# A minibinder against a Bacillales thioredoxin

The surface in question on this Bacillales thioredoxin runs from a short helix and the loop after it across to a strand and the residues just beyond. An 85-residue minibinder was varied against it, each new design being made from the working design, meaning the best one up to that point. All structures and binding outcomes here came from computational prediction, and none was measured at the bench.

Target sequence: MKKLTLLSEVKDHVETNPVSLLFIKMANCGVCDATLEKTVQLLQSYPEIPAGVVSIEDTPSLAGEWLVFTAPTILLFMEGKEVHRQSRIVVFGELENALHRAKKVSTE

Starting binder sequence: RSAEFRRRFVREVGREIKRRLEELGIEASPDISANELEFRIFQVARPVIEEFFRELGLDPYGDPELEHELGEAILRLVDRPIAQQ

Predicted complex (target, then binder):
């Protein structure tokens, strides 16, 4: 999973890919790290979906750009638009459903 | 330092978000997941916050305490108990 540190990198990730996932974490967050590991594992079944990880400390403007106020937060984008969001507690069955739908629509 | 101002601002934003949710019929139900409700609430919240930001000239990006309070207020709308089903 690519580490993004600048808002411009995050915007490029979201805007230039037909489907993209953004994982937002914070430093010293065990839940974030555990959730990230599971997300990376799930994404092995979706190699066509680019994913980036961002620490809130590196990109404080995420709040205004995508309303990211907590960690972990997972956002899924299609054509630059948010189509799926989970904050704090991630239900991976719902994440997988969202990834599957995004993949299916993007290949049409 | 303007804790009272931040709390009042966040309260007004939250009130407007709630008003729009009611207008659109967006509420907790057994037929939608908590994550889907969260997504729908944030879709309503974004334009509200942008309108208030524009009207008042506020920039939440530079105020971590305001950002935290906004986040708490929005997430309370998501976490609202489904007391009556």
């Amino acid at each position: 999973m690519k580490k993004l540190t600048l808002l411009s990198e995050v915007k490029d990730h979201v805007e230039t890919n037909p489907v993209s996932l953004l994982f937002i974490k914070m430093a010293n967050c065990g839940v974030c790290d555990a959730t990230l590991e599971k997300t990376v594992q799930l994404l092995q079944s979706y190699p066509e979906i680019p994913a980036g990880v961002v620490s809130i400390e590196d990109t404080p403007s995420l709040a205004g750009e995508w309303l990211v106020f907590t960690a972990p937060t997972i956002l899924l984008f299609m054509e630059g638009k948010e189509v799926h969001r989970q904050s704090r507690i991630v239900v991976f069955g719902e994440l997988e459903n969202a990834l599957h739908r995004a993949k299916k629509v993007s290949t049409e | 330092r303007s804790a009272e101002f931040r709390r009042r601002f966040v309260r007004e934003v939250g009130r407007e978000i709630k008003r729009r949710l009611e207008e659109l019929g967006i509420e907790a139900s057994p037929d939608i997941s908590a994550n889907e409700l969260e997504f729908r609430i944030f879709q309503v919240a974004r334009p509200v916050i942008e309108e208030f930001f524009r009207e008042l000239g506020l920039d939440p990006y530079g105020d971590p305490e305001l950002e935290h309070e906004l986040g708490e207020a929005i997430l309370r709308l998501v976490d609202r108990p489904i007391a009556q089903q």

## The binder's second and third helices

F39I, in the binder's second helix, was predicted to be deleterious. Neither the starting binder nor this design could be placed reliably on the target, so the comparison was uncertain and no contact could explain it.

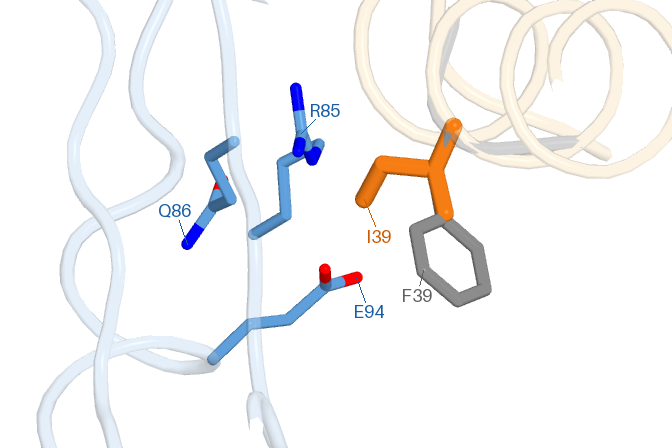
Binder change F39I near target R85, Q86 and E94, with the old binder laid onto the new pose, the old side chain in gray, the new one in orange and target residues in blue. Dashes in these pictures mark polar contacts in a single prediction; the text counts only contacts that most of the models share.

G71R, in the binder's third helix, was expected to give a weaker binder. The placement again remained uncertain, leaving no structural explanation, and the starting sequence stayed as the working design.

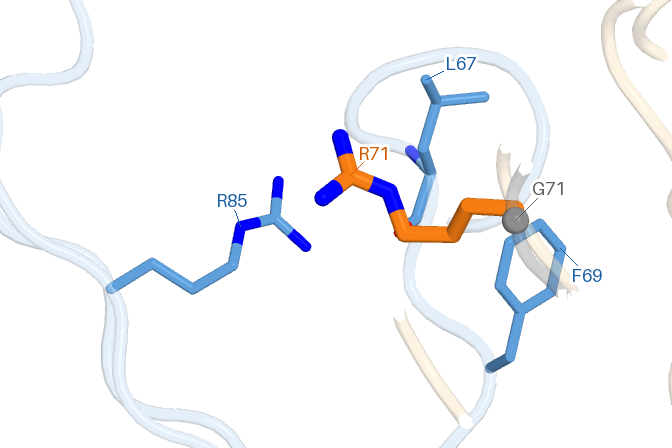
Binder change G71R near target L67, F69 and R85, with the old binder laid onto the new pose.

R46K, in the second helix, was predicted to be beneficial. The binder now settled into a defined position, with its K46 lying against target L67 and hydrogen bonding to the backbone of target E65. Since the charge was unchanged, lysine's smaller tip may simply have fitted this spot better than arginine's broad guanidinium group. This became the working design.

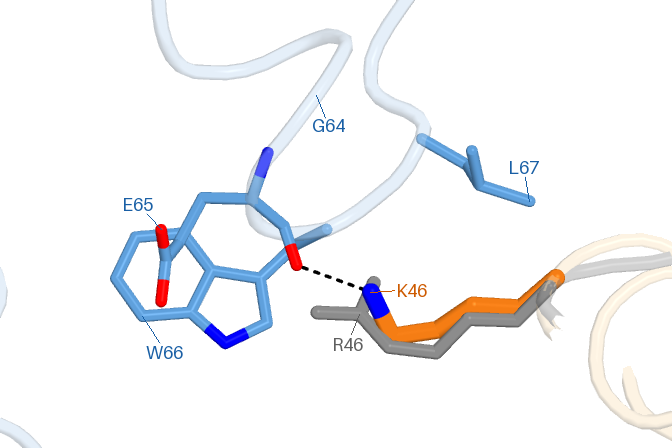
Binder change R46K with target G64, E65, W66 and L67.

E36K, earlier in the same helix, was predicted to destabilize the complex severely. Binder E36 had made no persistent contact with the target, yet with lysine there the binder no longer had a dependable position. The charge reversal may have acted indirectly, but the contacts did not show how.

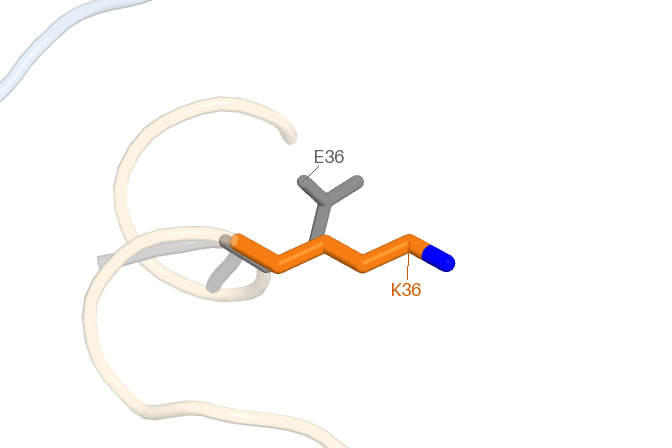
Binder change E36K, with the variant laid onto the earlier design's pose.

## Opposite the target's short helix

P60R in a binder loop and E67I in the third helix were together predicted to stabilize the complex. The proline had lacked a lasting partner, whereas binder R60 rested on target G64 and formed a salt bridge with target E65. Binder I67 kept the glutamate's contact with target A63 and also reached F69, plausibly a better match for that nonpolar patch.

Nearby, binder Y61 picked up target L7 and E65, while binder K46 lost its backbone hydrogen bond and binder N35 and L75 came off target E94 and R88, respectively. Both changes were carried forward, though neither could be credited alone.

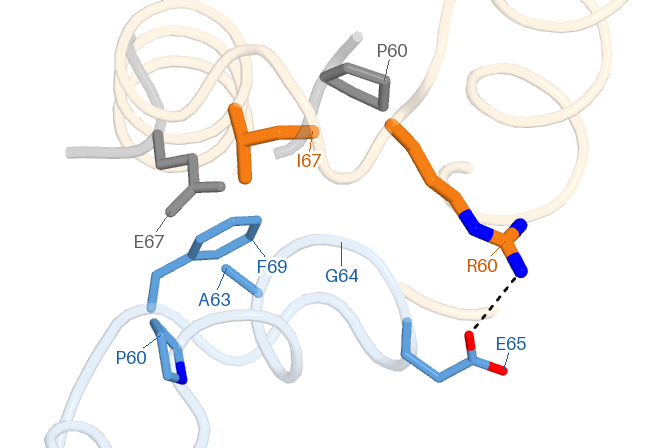
Binder changes E67I and P60R with target P60, A63, G64, E65 and F69.

H68F, in the third helix, was predicted to be strongly deleterious. The histidine had not engaged the target consistently, while the phenylalanine packed against target I56, A63 and F69. Binder R60 and L75 gained contacts too, so the contacts did not account for the result. More hydrophobic packing was no guarantee of a better prediction.

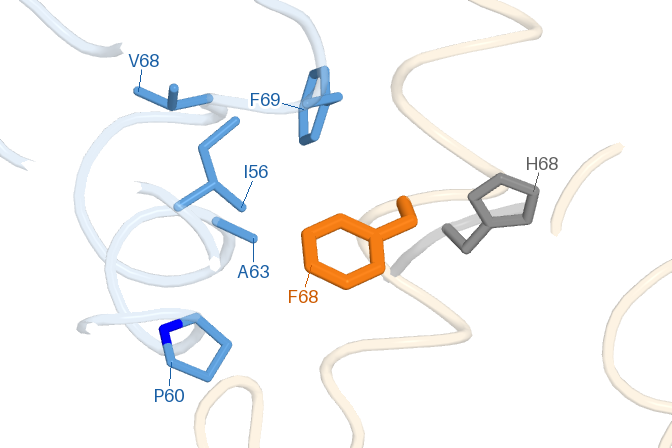
Binder change H68F with target I56, P60, A63, V68 and F69.

## Along the target's strand

E38M, in the second helix, was expected to make a weaker binder. Binder E38 had lain against target R85 and hydrogen bonded to S87. Methionine touched both residues but gave up the hydrogen bond, along with a negative charge beside the arginine, which probably explained the cost. Elsewhere, binder N35 gained hydrogen bonds to the target backbone at S87 and I89, and binder Q43 lost its bond to target E82.

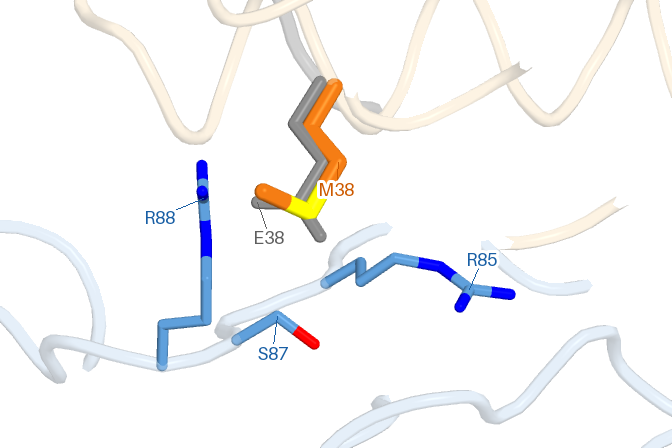
Binder change E38M with target R85, S87 and R88.

The design combining F39Y and F42L in the second helix with L75I in the third was predicted to destabilize the complex. Binder Y39 retained the phenylalanine's packing along target E82, V83 and H84, adding R85 and a hydrogen bond to the E82 backbone. Binder L42 still met target L67 and R85 but no longer reached F69, which binder I67 also lost. Position 75 only grazed the target with either side chain. Poorer coverage of target F69 was a plausible cause, although the changes were not tested separately.

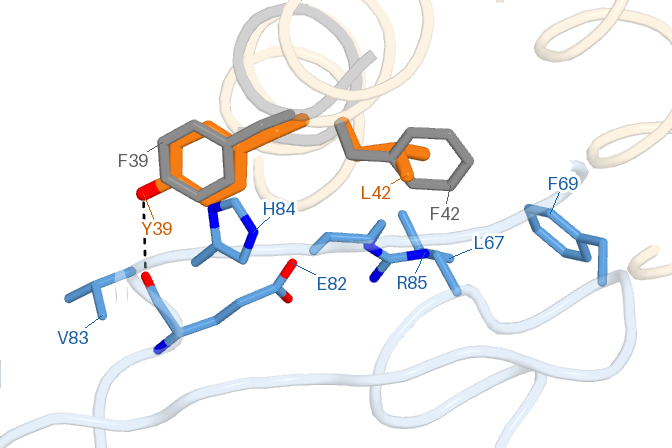
Binder changes F39Y and F42L with target L67, F69 and E82 through R85.

With E38L, the expectation was a much weaker binder. Leucine preserved the glutamate's packing against target R85 but could not hydrogen bond to S87, and binder R60 slipped off target G64. As with methionine, a nonpolar group seemed ill suited to this polar site. Leucine's branched, less adaptable shape may have made the penalty larger.

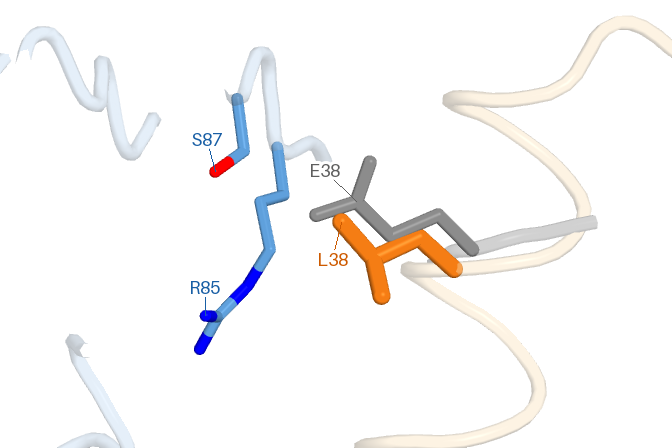
Binder change E38L with target R85 and S87.

N35H, E38F and A45V, all in the second helix, were jointly predicted to be highly deleterious. In the working design, binder N35 had packed against and hydrogen bonded to target Q86, binder E38 had held target R85 and S87, and binder A45 had just brushed target L67. The new design had no trustworthy placement. Replacing neighbouring polar side chains with rings may have undone the fit to the strand, but no single change could be blamed.

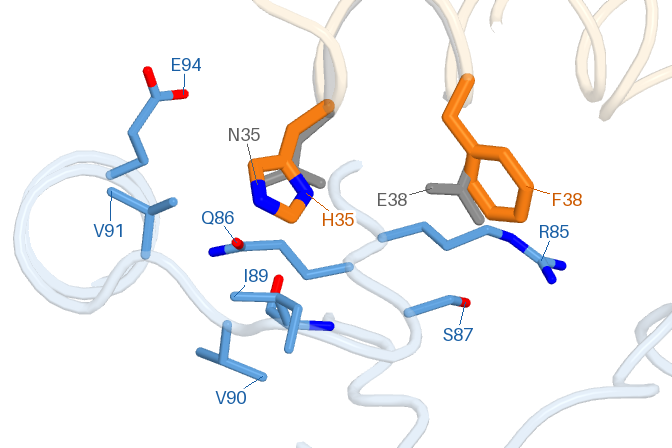
Binder changes N35H and E38F with target R85, Q86, S87, I89 and E94.

Pairing E38M with A45K was predicted to destabilize the complex greatly. The binder could no longer be positioned with confidence, so there were no new contacts to read. Because E38M alone had cost less on the same working design, the lysine apparently added to the damage. A long, charged side chain may fit poorly where alanine had sat at the edge of target L67.

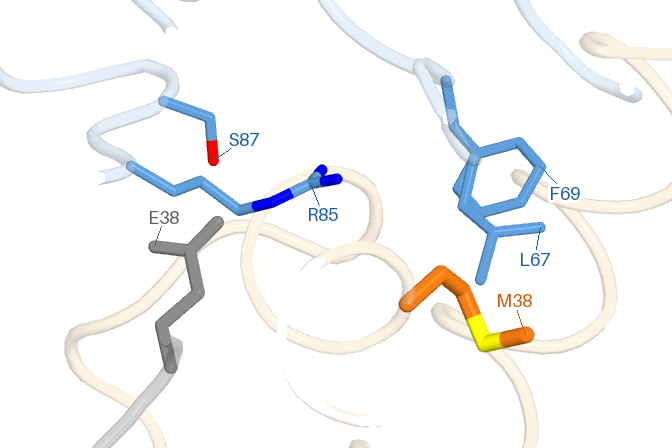
Binder change E38M near target L67, F69, R85 and S87, with the variant laid onto the earlier design's pose.

## The binder's connecting loop and its flanking helices

R60P and P81A, both in binder loops, were together predicted to be neutral and were not kept. Restoring proline at position 60 removed the packing against target G64 and the salt bridge to target E65, while position 81 had no regular partner before or after. This suggested that the salt bridge was dispensable and that E67I may have mattered more in the earlier pair, although P81A could have masked a loss.

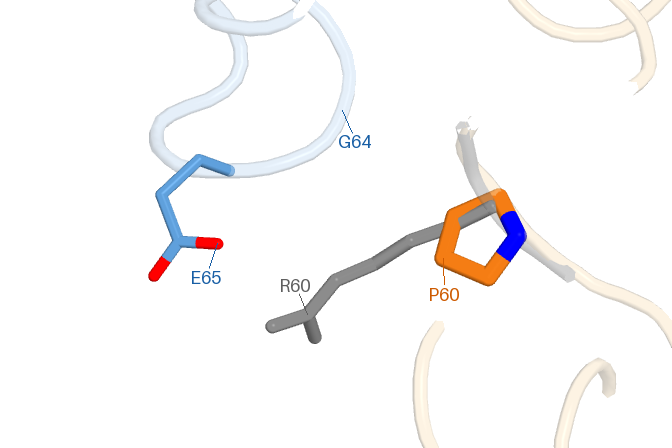
Binder change R60P with target G64 and E65.

Y61T in the loop, with I67Y in the third helix, was expected to leave binding about the same. Binder Y61 had touched target L7, S61 and E65 and hydrogen bonded to E65, whereas threonine simply packed against G64 and E65. Binder Y67 still covered target A63 and F69 and added G64. Either both positions were tolerant or the effects cancelled, and the working design stayed as it was.

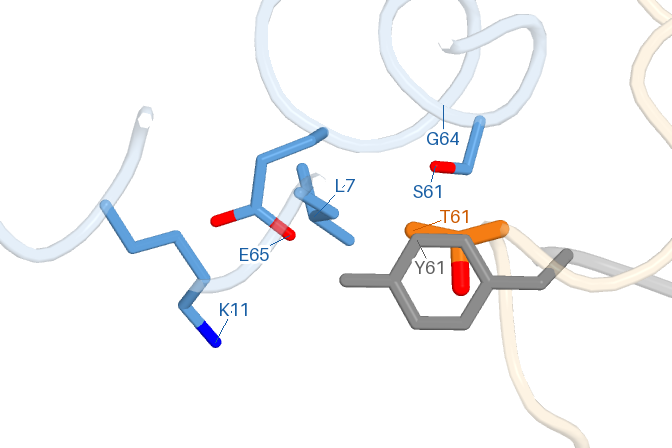
Binder change Y61T with target L7, K11, S61, G64 and E65.

E38N in the second helix and I74Y in the third were predicted to be deleterious as a pair. The shorter, uncharged asparagine lost the glutamate's hold on target R85 and S87. Binder I74 had only skimmed target L67 and F69, and the tyrosine now packed against F69, but binder F42 and I67 both lost that ring. The cost could have come from the strand, from the rearrangement around target F69, or from both.

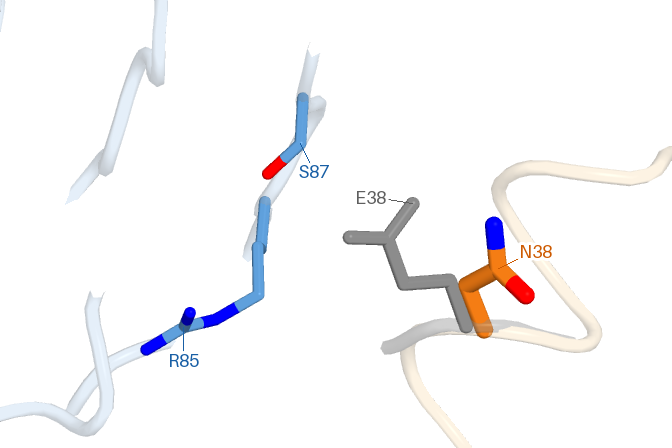
Binder change E38N with target R85 and S87.

Y61N, in the loop, was expected to yield a stronger binder. Asparagine kept only the tyrosine's contact with target S61, while neighbouring binder R60 gained a hydrogen bond to the backbone of target G64. Binder Q43 let go of target E82, and binder I67 of target F69. A smaller residue may have let the loop sit more comfortably, though the contacts alone did not explain the gain. The change entered the working design.

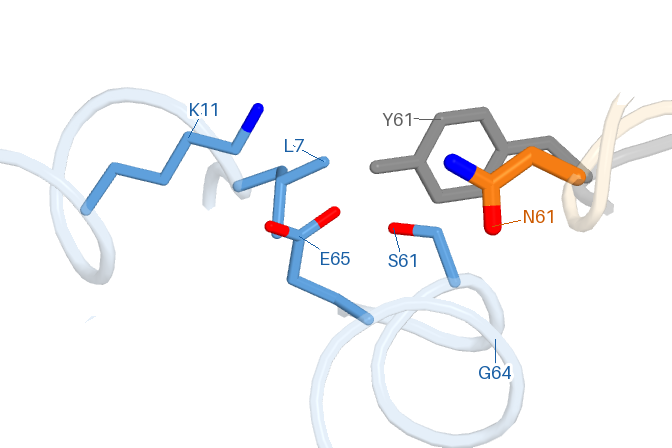
Binder change Y61N with target L7, K11, S61, G64 and E65.

P64L and L70I in the third helix, with I82V near the binder's end, were predicted to be beneficial and were kept. Binder L64 rested on target P60, where the binder's proline had made no sustained contact. Positions 70 and 82 had no steady partner in either form. Binder N61 now packed against target G64 and hydrogen bonded to the backbone and side chain of target E65. Closer seating of the loop and the start of the helix was a reasonable explanation, but the changes were never separated.

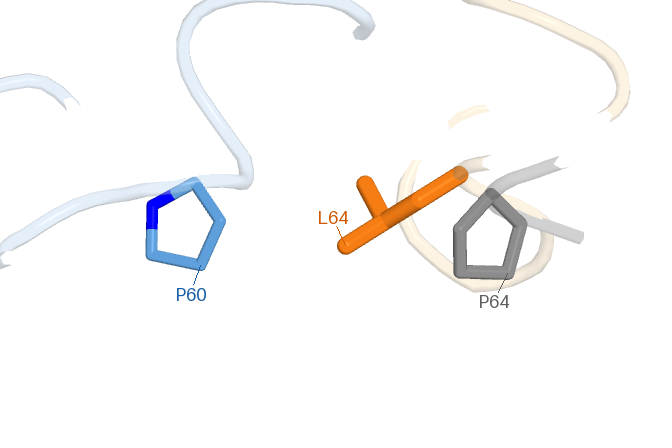
Binder change P64L with target P60.

## The interface as a whole

That last design was the best overall and was predicted to be a far stronger binder than the start, with a confidently modelled interface. It carried R46K, P60R, Y61N, P64L, E67I, L70I and I82V.

Final binder sequence: RSAEFRRRFVREVGREIKRRLEELGIEASPDISANELEFRIFQVAKPVIEEFFRELGLDRNGDLELIHEIGEAILRLVDRPVAQQ

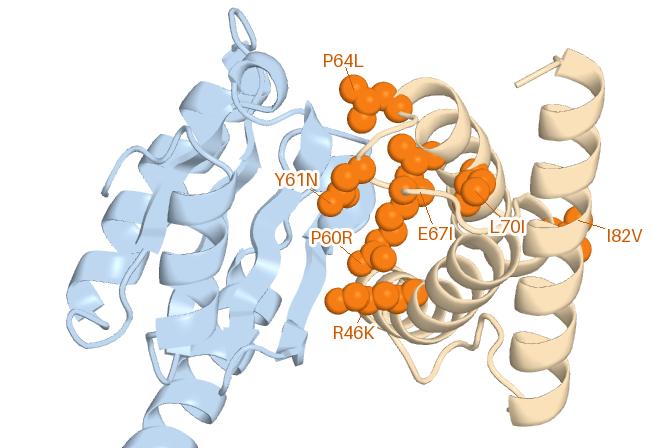
The whole final complex, with the target in pale blue, the binder in pale orange and side chains that differ from the start as orange spheres.

Along the target's strand, the predictions favored glutamate at binder position 38, against target R85 and S87. Every design that replaced it fared worse. Around it, binder F39 lay along target E82 through R85, and the small polar S33 and N35 hydrogen bonded to target E94, with N35 also holding Q86. Binder D79 formed a salt bridge with target R88, though its contribution was never tested.

Over target L67 and F69, the favored arrangement was largely nonpolar: an aromatic ring at binder position 42, isoleucine at 49, and lysine in preference to arginine at 46. Against the target's short helix, the predictions favored asparagine over tyrosine at binder position 61, and hydrophobic side chains at 64 and 67 each arrived in a beneficial combination. Arginine at 60 appeared optional.

The predictions argued against nonpolar residues at binder position 38, lysine at 36 and phenylalanine at 68. Less certainly, they also disfavored lysine at 45, isoleucine at 39, leucine at 42 and arginine at 71.